A tyrosine on a helix of inorganic pyrophosphatase sat at the middle of this binding site, its aromatic ring offering a surface for packing and its hydroxyl a partner for hydrogen bonds. Facing it was a 71-residue minibinder with two helices. All structures and binding outcomes described here came from computation, and none was measured.

Target sequence: MTDIIIEIPYNSFVKYEYDPEIRGIRCDRILHTAMAYPGNYGYIPNTKAGDGDPLDVLLISEYALYPMTTIKVNIIGALLTEDEKGMDEKLIAIPIEKVDPNYKGVNDIEDLPVYTLSKIKHFFNHYKDMEKNKWVKVGEFKNKQFAEELIKQSIQ

Starting binder: SPYTQEELEEIEAFLEALYNNNLDQRAMILEELRGGKATPIQRGMLERELGEVLERLVDLEREIEEVRAAQ

Structure prediction before any mutation:
């Protein structure tokens, strides 16, 4: 199990971002798409990915969490993406059973419905479409073992 | 109405896009449930998501009607 920090609530059309300069949450932009975030989106503290930012996590939950909420999760896989800055993997998580028992029995990416996986892929394929000089290529989902190794390699 | 006619048309178009996206989501969820391959856990997740989609469709229908009536 792992702690993550949420930046963007499930179903948000707003891209929130923590800004250490003002020590608060900044509204970075309003998304100009008919697609809201398909889960609570955040990061694993004290990690660095290949692009220098902490590892990104999409938390599957039926409830929106306030920005800067810390929550214990189980990482169940990753979606491989690439953008203009290189590889940009998106970890996929569920709440631990103590936090939400509705996900008991979900242990790996294959335990999610096909609809859920398709929705996540579609969102990440298109969420930067309105941003200048930014692109995303979305690859395949990877299993829990891949995701755990990625986290291990990224711990600071 | 504090909105111009052009703004109301833009709002209506945005709401209609959301509505159509939710119709597509409803269709995908129902197809997966009908297919009979979903596990009990997956079925539970699909049914909860379907509930959210159905609620959004009701709300969007009302909002679209309000925007059309304002025009």
């Amino acid at each position: 199990m792992t702690d993550i920090i949420i930046e963007i609530p499930y179903n948000s059309f707003v891209k929130y971002e923590y800004d250490p300069e003002i020590r608060g949450i900044r509204c970075d932009r309003i998304l100009h798409t008919a697609m809201a975030y398909p889960g609570n989106y955040g990061y694993i503290p004290n990690t660095k990915a290949g692009d220098g930012d902490p590892l990104d996590v999409l938390l599957i939950s039926e409830y929106a969490l306030y920005p800067m909420t810390t929550i214990k999760v189980n990482i169940i896989g990753a979606l491989l993406t690439e953008d203009e800055k290189g590889m940009d993997e998106k970890l996929i998580a569920i709440p631990i059973e103590k936090v939400d028992p509705n996900y008991k029995g979900v242990n790996d990416i294959e335990d999610l419905p096909v609809y859920t996986l398709s929705k996540i892929k579609h969102f990440f394929n298109h969420y930067k479409d309105m941003e200048k000089n930014k692109w995303v290529k979305v690859g395949e989902f990877k299993n829990k073992q891949f995701a755990e190794e990625l986290i291990k390699q990224s711990i600071q | 109405s504090p909105y111009t006619q052009e703004e109301l048309e833009e709002i209506e178009a945005f709401l209609e896009a959301l509505y159509n996206n939710n119709l597509d989501q409803r269709a995908m969820i129902l197809e997966e449930l009908r297919g009979g391959k979903a596990t009990p856990i997956q079925r539970g997740m699909l049914e909860r998501e379907l509930g959210e989609v159905l609620e959004r469709l009701v709300d969007l229908e009302r909002e679209i009607e309000e925007v059309r009536a304002a025009q």

That tyrosine, the target's Tyr115, was surrounded by the binder's Gln25, Met28, Ile29 and Glu32 from the first helix, and Leu46 and Glu49 from the second. A script made each variant from the working design, the best one so far.

The first variant combined p.Ala17Leu, p.Leu18Ile and p.Glu32Asp in the first helix. Ala17 had grazed the target's Ala34, Leu18 had rested against Phe13 and Ala34, and Glu32 had touched Pro113 and hydrogen-bonded to the backbone of Val114 and Tyr115. Predicted affinity fell. Leu17 still only grazed Ala34, Ile18 lost it, and Asp32 reached only Tyr115. The shorter acid may have fitted the backbone less well, though its effect was not isolated.

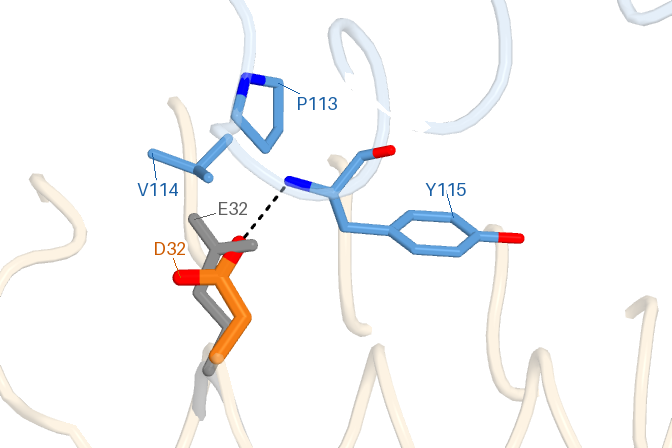
Binder p.Glu32Asp by target Pro113, Val114 and Tyr115, overlaid in the new pose, with the old side chain gray, the new orange and target residues blue. Here and below, any dashes link polar atoms that lie close in one sampled model; the description keeps to bonds found in a majority of the models.

Next, p.Leu18Arg alone replaced the leucine lying against the target's loop residues Phe13 and Ala34. Predicted binding improved, and the change was kept. Arg18 touched the same residues, so the contacts did not explain the gain. Arginine's long stem can pack much as leucine does while its charged tip stays in water.

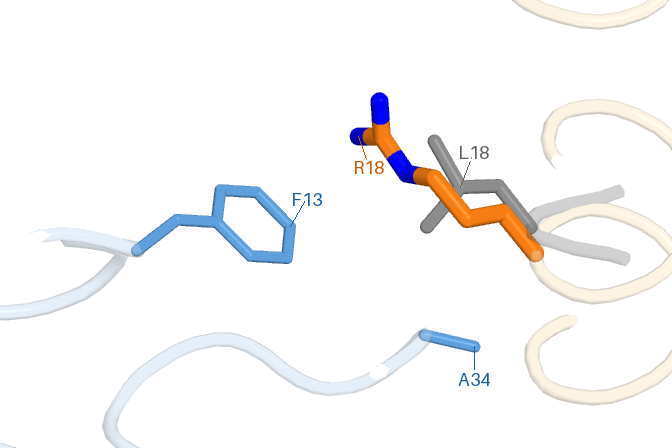
Binder p.Leu18Arg beside target Phe13 and Ala34.

In the second helix, p.Gln42Trp replaced a glutamine that nestled against the target's Pro113 and hydrogen-bonded to the backbone of Glu110, Asp111 and Leu112. The variant scored far below the working design and could not be placed reliably on the target. A bulky indole probably could not reproduce the slim amide's fit along this backbone.

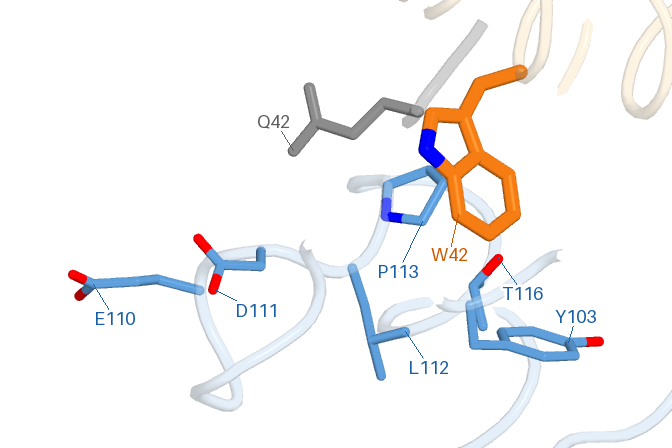
Binder p.Gln42Trp with target residues including Glu110, Asp111, Leu112 and Pro113.

Then p.Asn21Met, p.Glu32Lys and p.Arg48Gln came together. Asn21 had brushed the target's Ala34 and Met35, Glu32 had held the backbone of Val114 and Tyr115, and Arg48 had formed a salt bridge with Glu62. The modelled interaction got much weaker, and no dependable arrangement emerged. Backbone NH groups at the start of a helix, where Val114 sits, generally favor an acid over lysine, but losing the salt bridge may also have mattered.

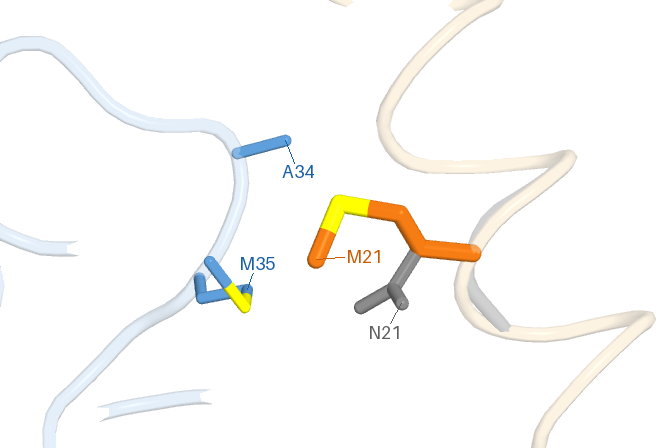
Binder p.Asn21Met, laid onto the earlier pose, near target Ala34 and Met35.

The change p.Glu65Ala trimmed a glutamate late in the second helix that had no steady partner on the target. Predicted binding was essentially unchanged, and Glu65 stayed. Alanine found no partner either.

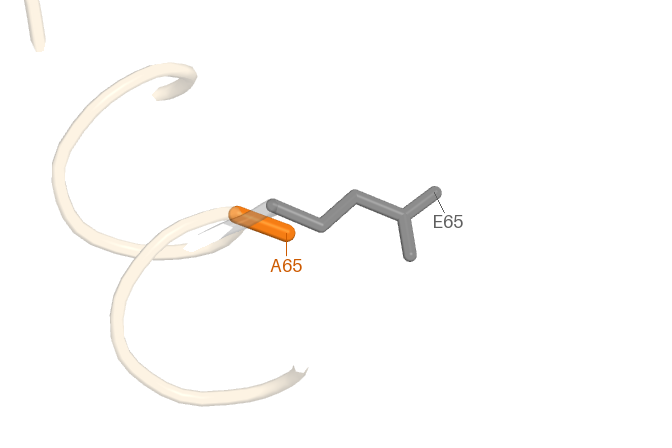
Binder p.Glu65Ala, with no target residue close enough to draw.

On the same helix, p.Leu57Ile altered the branching of a residue outside the interface. This variant scored about level with the working design and was not kept. Ile57 likewise made no lasting target contact.

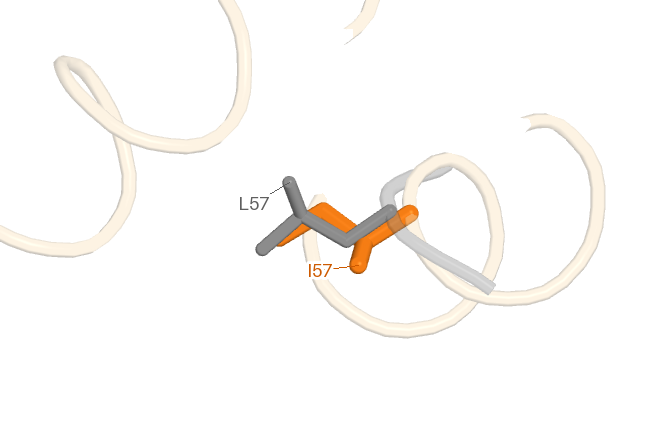
Binder p.Leu57Ile, with no target residue in drawing range.

Another variant joined p.Gln25Arg, p.Leu46Ile and p.Glu49Ile. All three original residues had touched the target's Tyr115: Gln25 also hydrogen-bonded to it, Leu46 reached Pro113, and Glu49 paired with Lys119. Predicted affinity fell sharply, leaving no trustworthy pose. Reshaping the tyrosine's surroundings while removing a salt bridge was probably too disruptive, although no single change could be blamed.

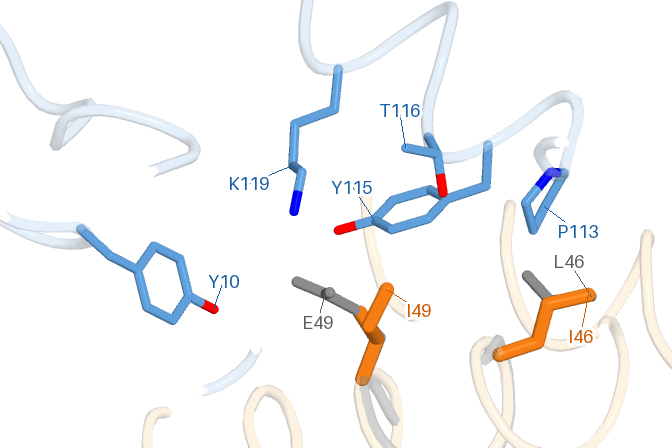
Binder p.Glu49Ile and p.Leu46Ile, laid onto the earlier pose, near target Pro113, Tyr115 and Lys119.

The first helix then received p.Ala17Pro, p.Asn21Asp and p.Ile29Val. Ala17 and Asn21 had skimmed the target's loop around Ala34, while Ile29 had leaned on Tyr115. Predicted binding stayed about the same, and the set was dropped. Pro17 still skimmed Ala34, Asp21 settled against it, Val29 kept Tyr115, and the binder's Arg18 gained a hydrogen bond to the target's Thr33 backbone. Proline usually strains a helix, so gains and costs may have cancelled.

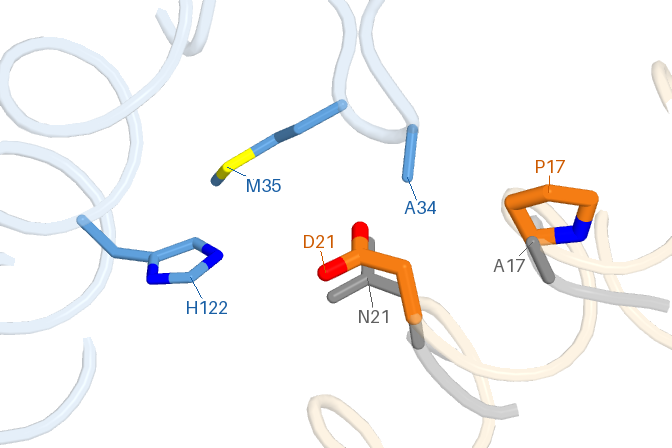
Binder p.Asn21Asp and p.Ala17Pro with target Ala34, Met35 and His122.

With p.Asn21Tyr, an aromatic ring replaced the asparagine that only just reached the target's Ala34 and Met35. The modelled interaction got stronger, and Tyr21 joined Arg18 in the working design. The tyrosine lay against Met35, suggesting that its broad ring covered nonpolar surface the small amide had left open.

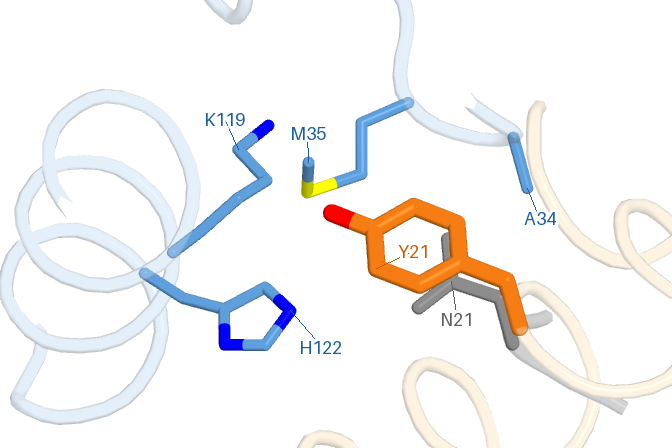
Binder p.Asn21Tyr among target Ala34, Met35, Lys119 and His122.

The next variant carried p.Ile29Glu, p.Glu32Tyr and p.Gln42Leu. Ile29 had contacted the target's Tyr115, while Glu32 and Gln42 had hydrogen-bonded to the backbone between Asp111 and Tyr115. Predicted binding was greatly reduced. The binder adopted a different pose, with Glu29 pairing with the target's Lys142, Tyr32 meeting Met87, Glu89 and Gln153, and Leu42 meeting Phe146, Glu149 and Leu150. Losing both backbone anchors plausibly released it from the original site.

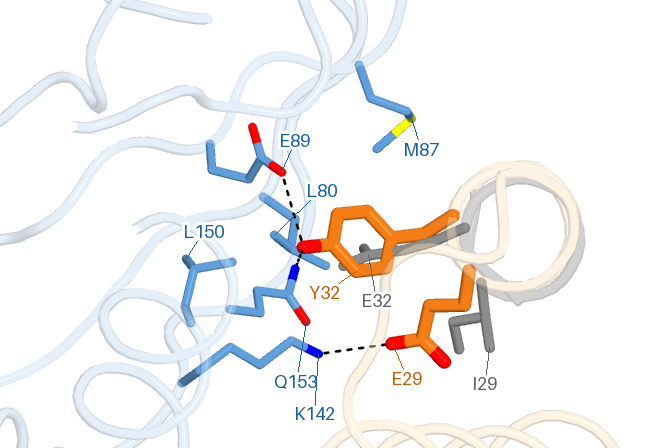
Binder p.Glu32Tyr and p.Ile29Glu, with the old binder laid onto the new pose, near target Met87, Glu89, Lys142 and Gln153.

After that came p.Arg18Gly, p.Tyr21Phe and p.Leu46Met. Arg18 had covered the target's Phe13 and Ala34, Tyr21 its Met35, and Leu46 its Pro113 and Tyr115. The variant scored below the working design. In a shifted pose, Gly18 had no stable contact, Phe21 moved to Lys119 and His122, and Met46 kept only Tyr115. Glycine removes packing surface and tends to loosen helices, making it a plausible but unproven cause.

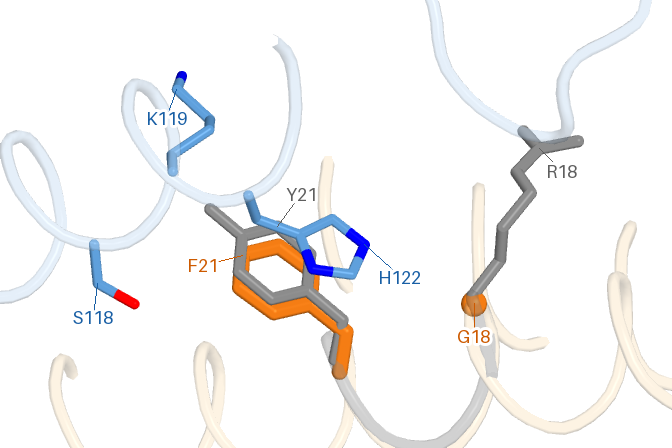
Binder p.Tyr21Phe and p.Arg18Gly, with the old binder laid onto the new pose, near target Ser118, Lys119 and His122.

The change p.Asn22Gln lengthened a first-helix residue that did not consistently touch the target. Predicted affinity held roughly steady, so Asn22 remained. Gln22 was also unengaged, and a new hydrogen bond from the binder's Arg56 to the target's Tyr10 brought no evident benefit.

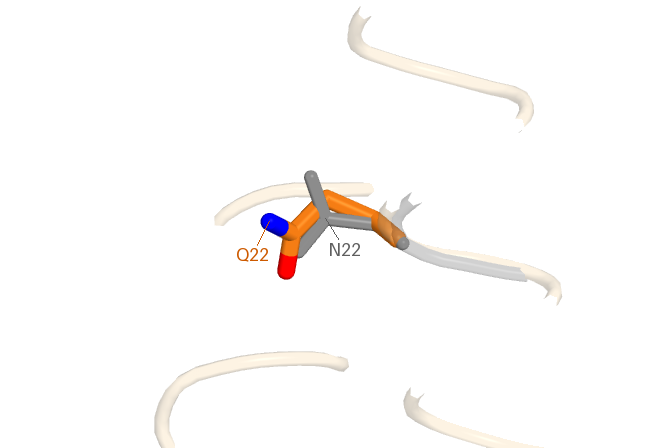
Binder p.Asn22Gln, with no target residue near enough to show.

A charge reversal, p.Glu63Lys, altered a second-helix position with no regular target contact. The modelled interaction got weaker. Lys63 made no steady contact either, and the binder's Glu52 was no longer close to the target's like-charged Glu62, so the contacts offered no explanation.

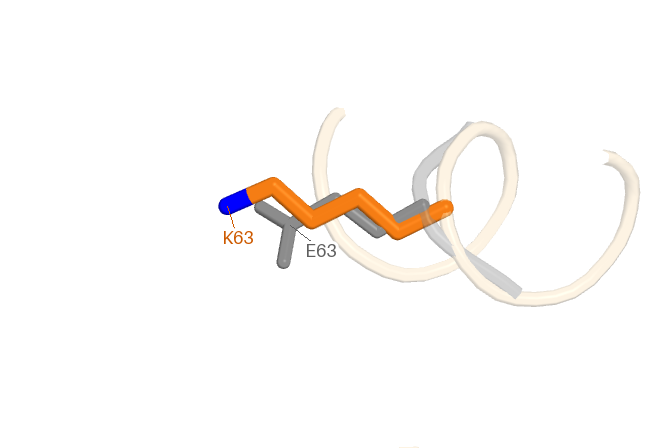
Binder p.Glu63Lys, with no target residue close enough to appear.

The same swap nearer the center, p.Glu49Lys, replaced a glutamate that touched and hydrogen-bonded to the target's Tyr115 and formed a salt bridge with Lys119. Predicted affinity fell. Lys49 still lay against Tyr115 and now hydrogen-bonded to Tyr10, but both earlier polar interactions were gone. The target's positive Lys119 probably favored an acid opposite it.

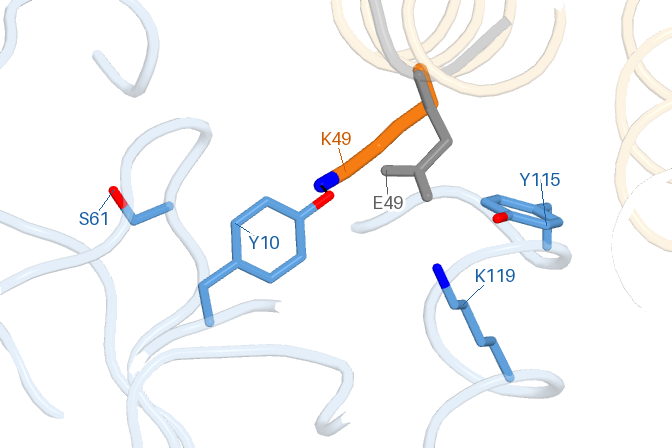
Binder p.Glu49Lys with target Tyr10, Ser61, Tyr115 and Lys119.

Early in the first helix, p.Glu7Gln neutralized a residue with no settled target partner. Predicted binding was about unchanged, and the change was not carried forward. Gln7 also stayed out of the interface.

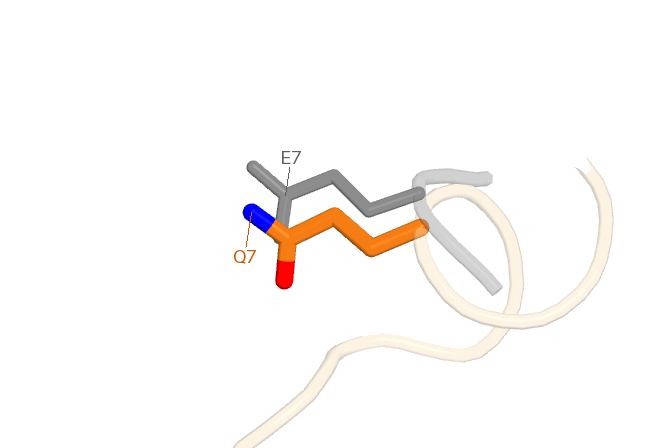
Binder p.Glu7Gln, with no target residue within drawing distance.

A further variant combined p.Phe14Leu, p.Gln25Ser and p.Gly51Arg. Phe14 had lightly touched the target's Thr33 and Ala34, Gln25 had hydrogen-bonded to Tyr115, and Gly51 had no steady partner. Predicted affinity rose, and all three were kept. Leu14 fitted against His32 and Thr33, Ser25 preserved the Tyr115 contacts, and Arg51 stayed unengaged. The binder's Arg18 gained hydrogen bonds to the target's Leu31 and Thr33 backbone, and Arg56 gained one to Tyr10, while Glu49 lost its hydrogen bond to Tyr115. Leucine may have seated the loop better, and replacing glycine may have steadied the second helix, but the effects were not separated.

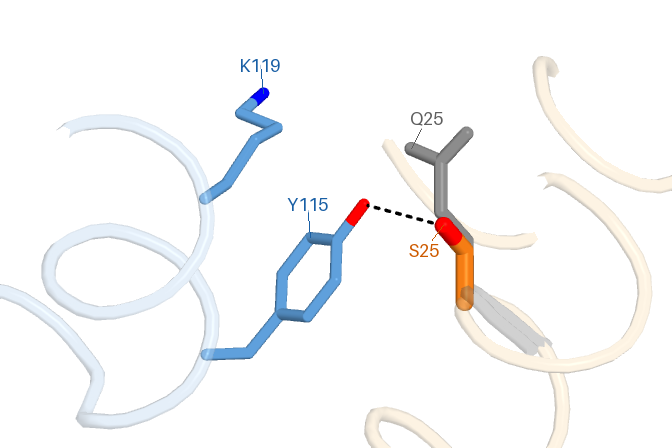
Binder p.Gln25Ser beside target Tyr115 and Lys119.

That variant was the best overall. Carrying p.Phe14Leu, p.Leu18Arg, p.Asn21Tyr, p.Gln25Ser and p.Gly51Arg, it scored far above the starting binder and had a confidently predicted interface.

Final binder: SPYTQEELEEIEALLEARYNYNLDSRAMILEELRGGKATPIQRGMLERELREVLERLVDLEREIEEVRAAQ

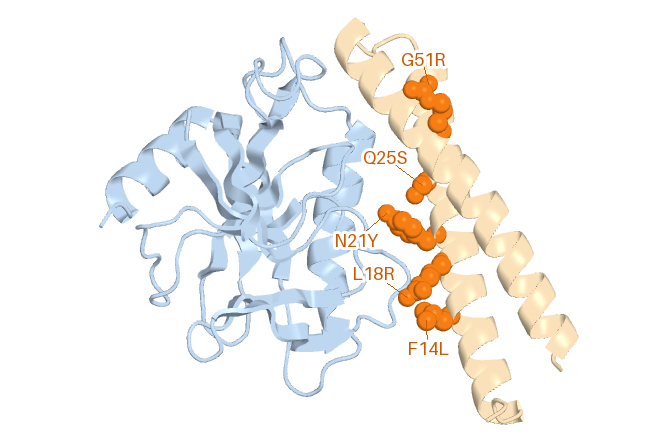
The whole final complex, with the target pale blue, the binder pale orange and side chains that differ from the start as orange spheres.

Overall, the predictions favored a binder that enclosed the target's Tyr115 with nonpolar side chains at 28, 29 and 46 and a hydrogen-bonding serine or glutamine at 25. They also favored Glu32 and Gln42 to hold the neighboring target backbone, and an acid at 49 facing Lys119. Along the target's loops, Arg18 and Tyr21 each improved predicted binding alone, whereas Leu14 appeared only in a combination. The binder's Met45 against Tyr103 and Pro113, Arg48 opposite Glu62, and Glu52 and Arg56 at Tyr10 completed the interface, though none was tested individually.

The predictions disfavored tryptophan at binder position 42 and lysine at 49 or, for unclear reasons, at 63. Every variant that replaced Glu32 or Leu46 also scored below the working design, always with other changes present. The favored approach was to avoid disturbing the backbone anchors and the salt bridge to Lys119, and to offer the flanking loops long or aromatic side chains.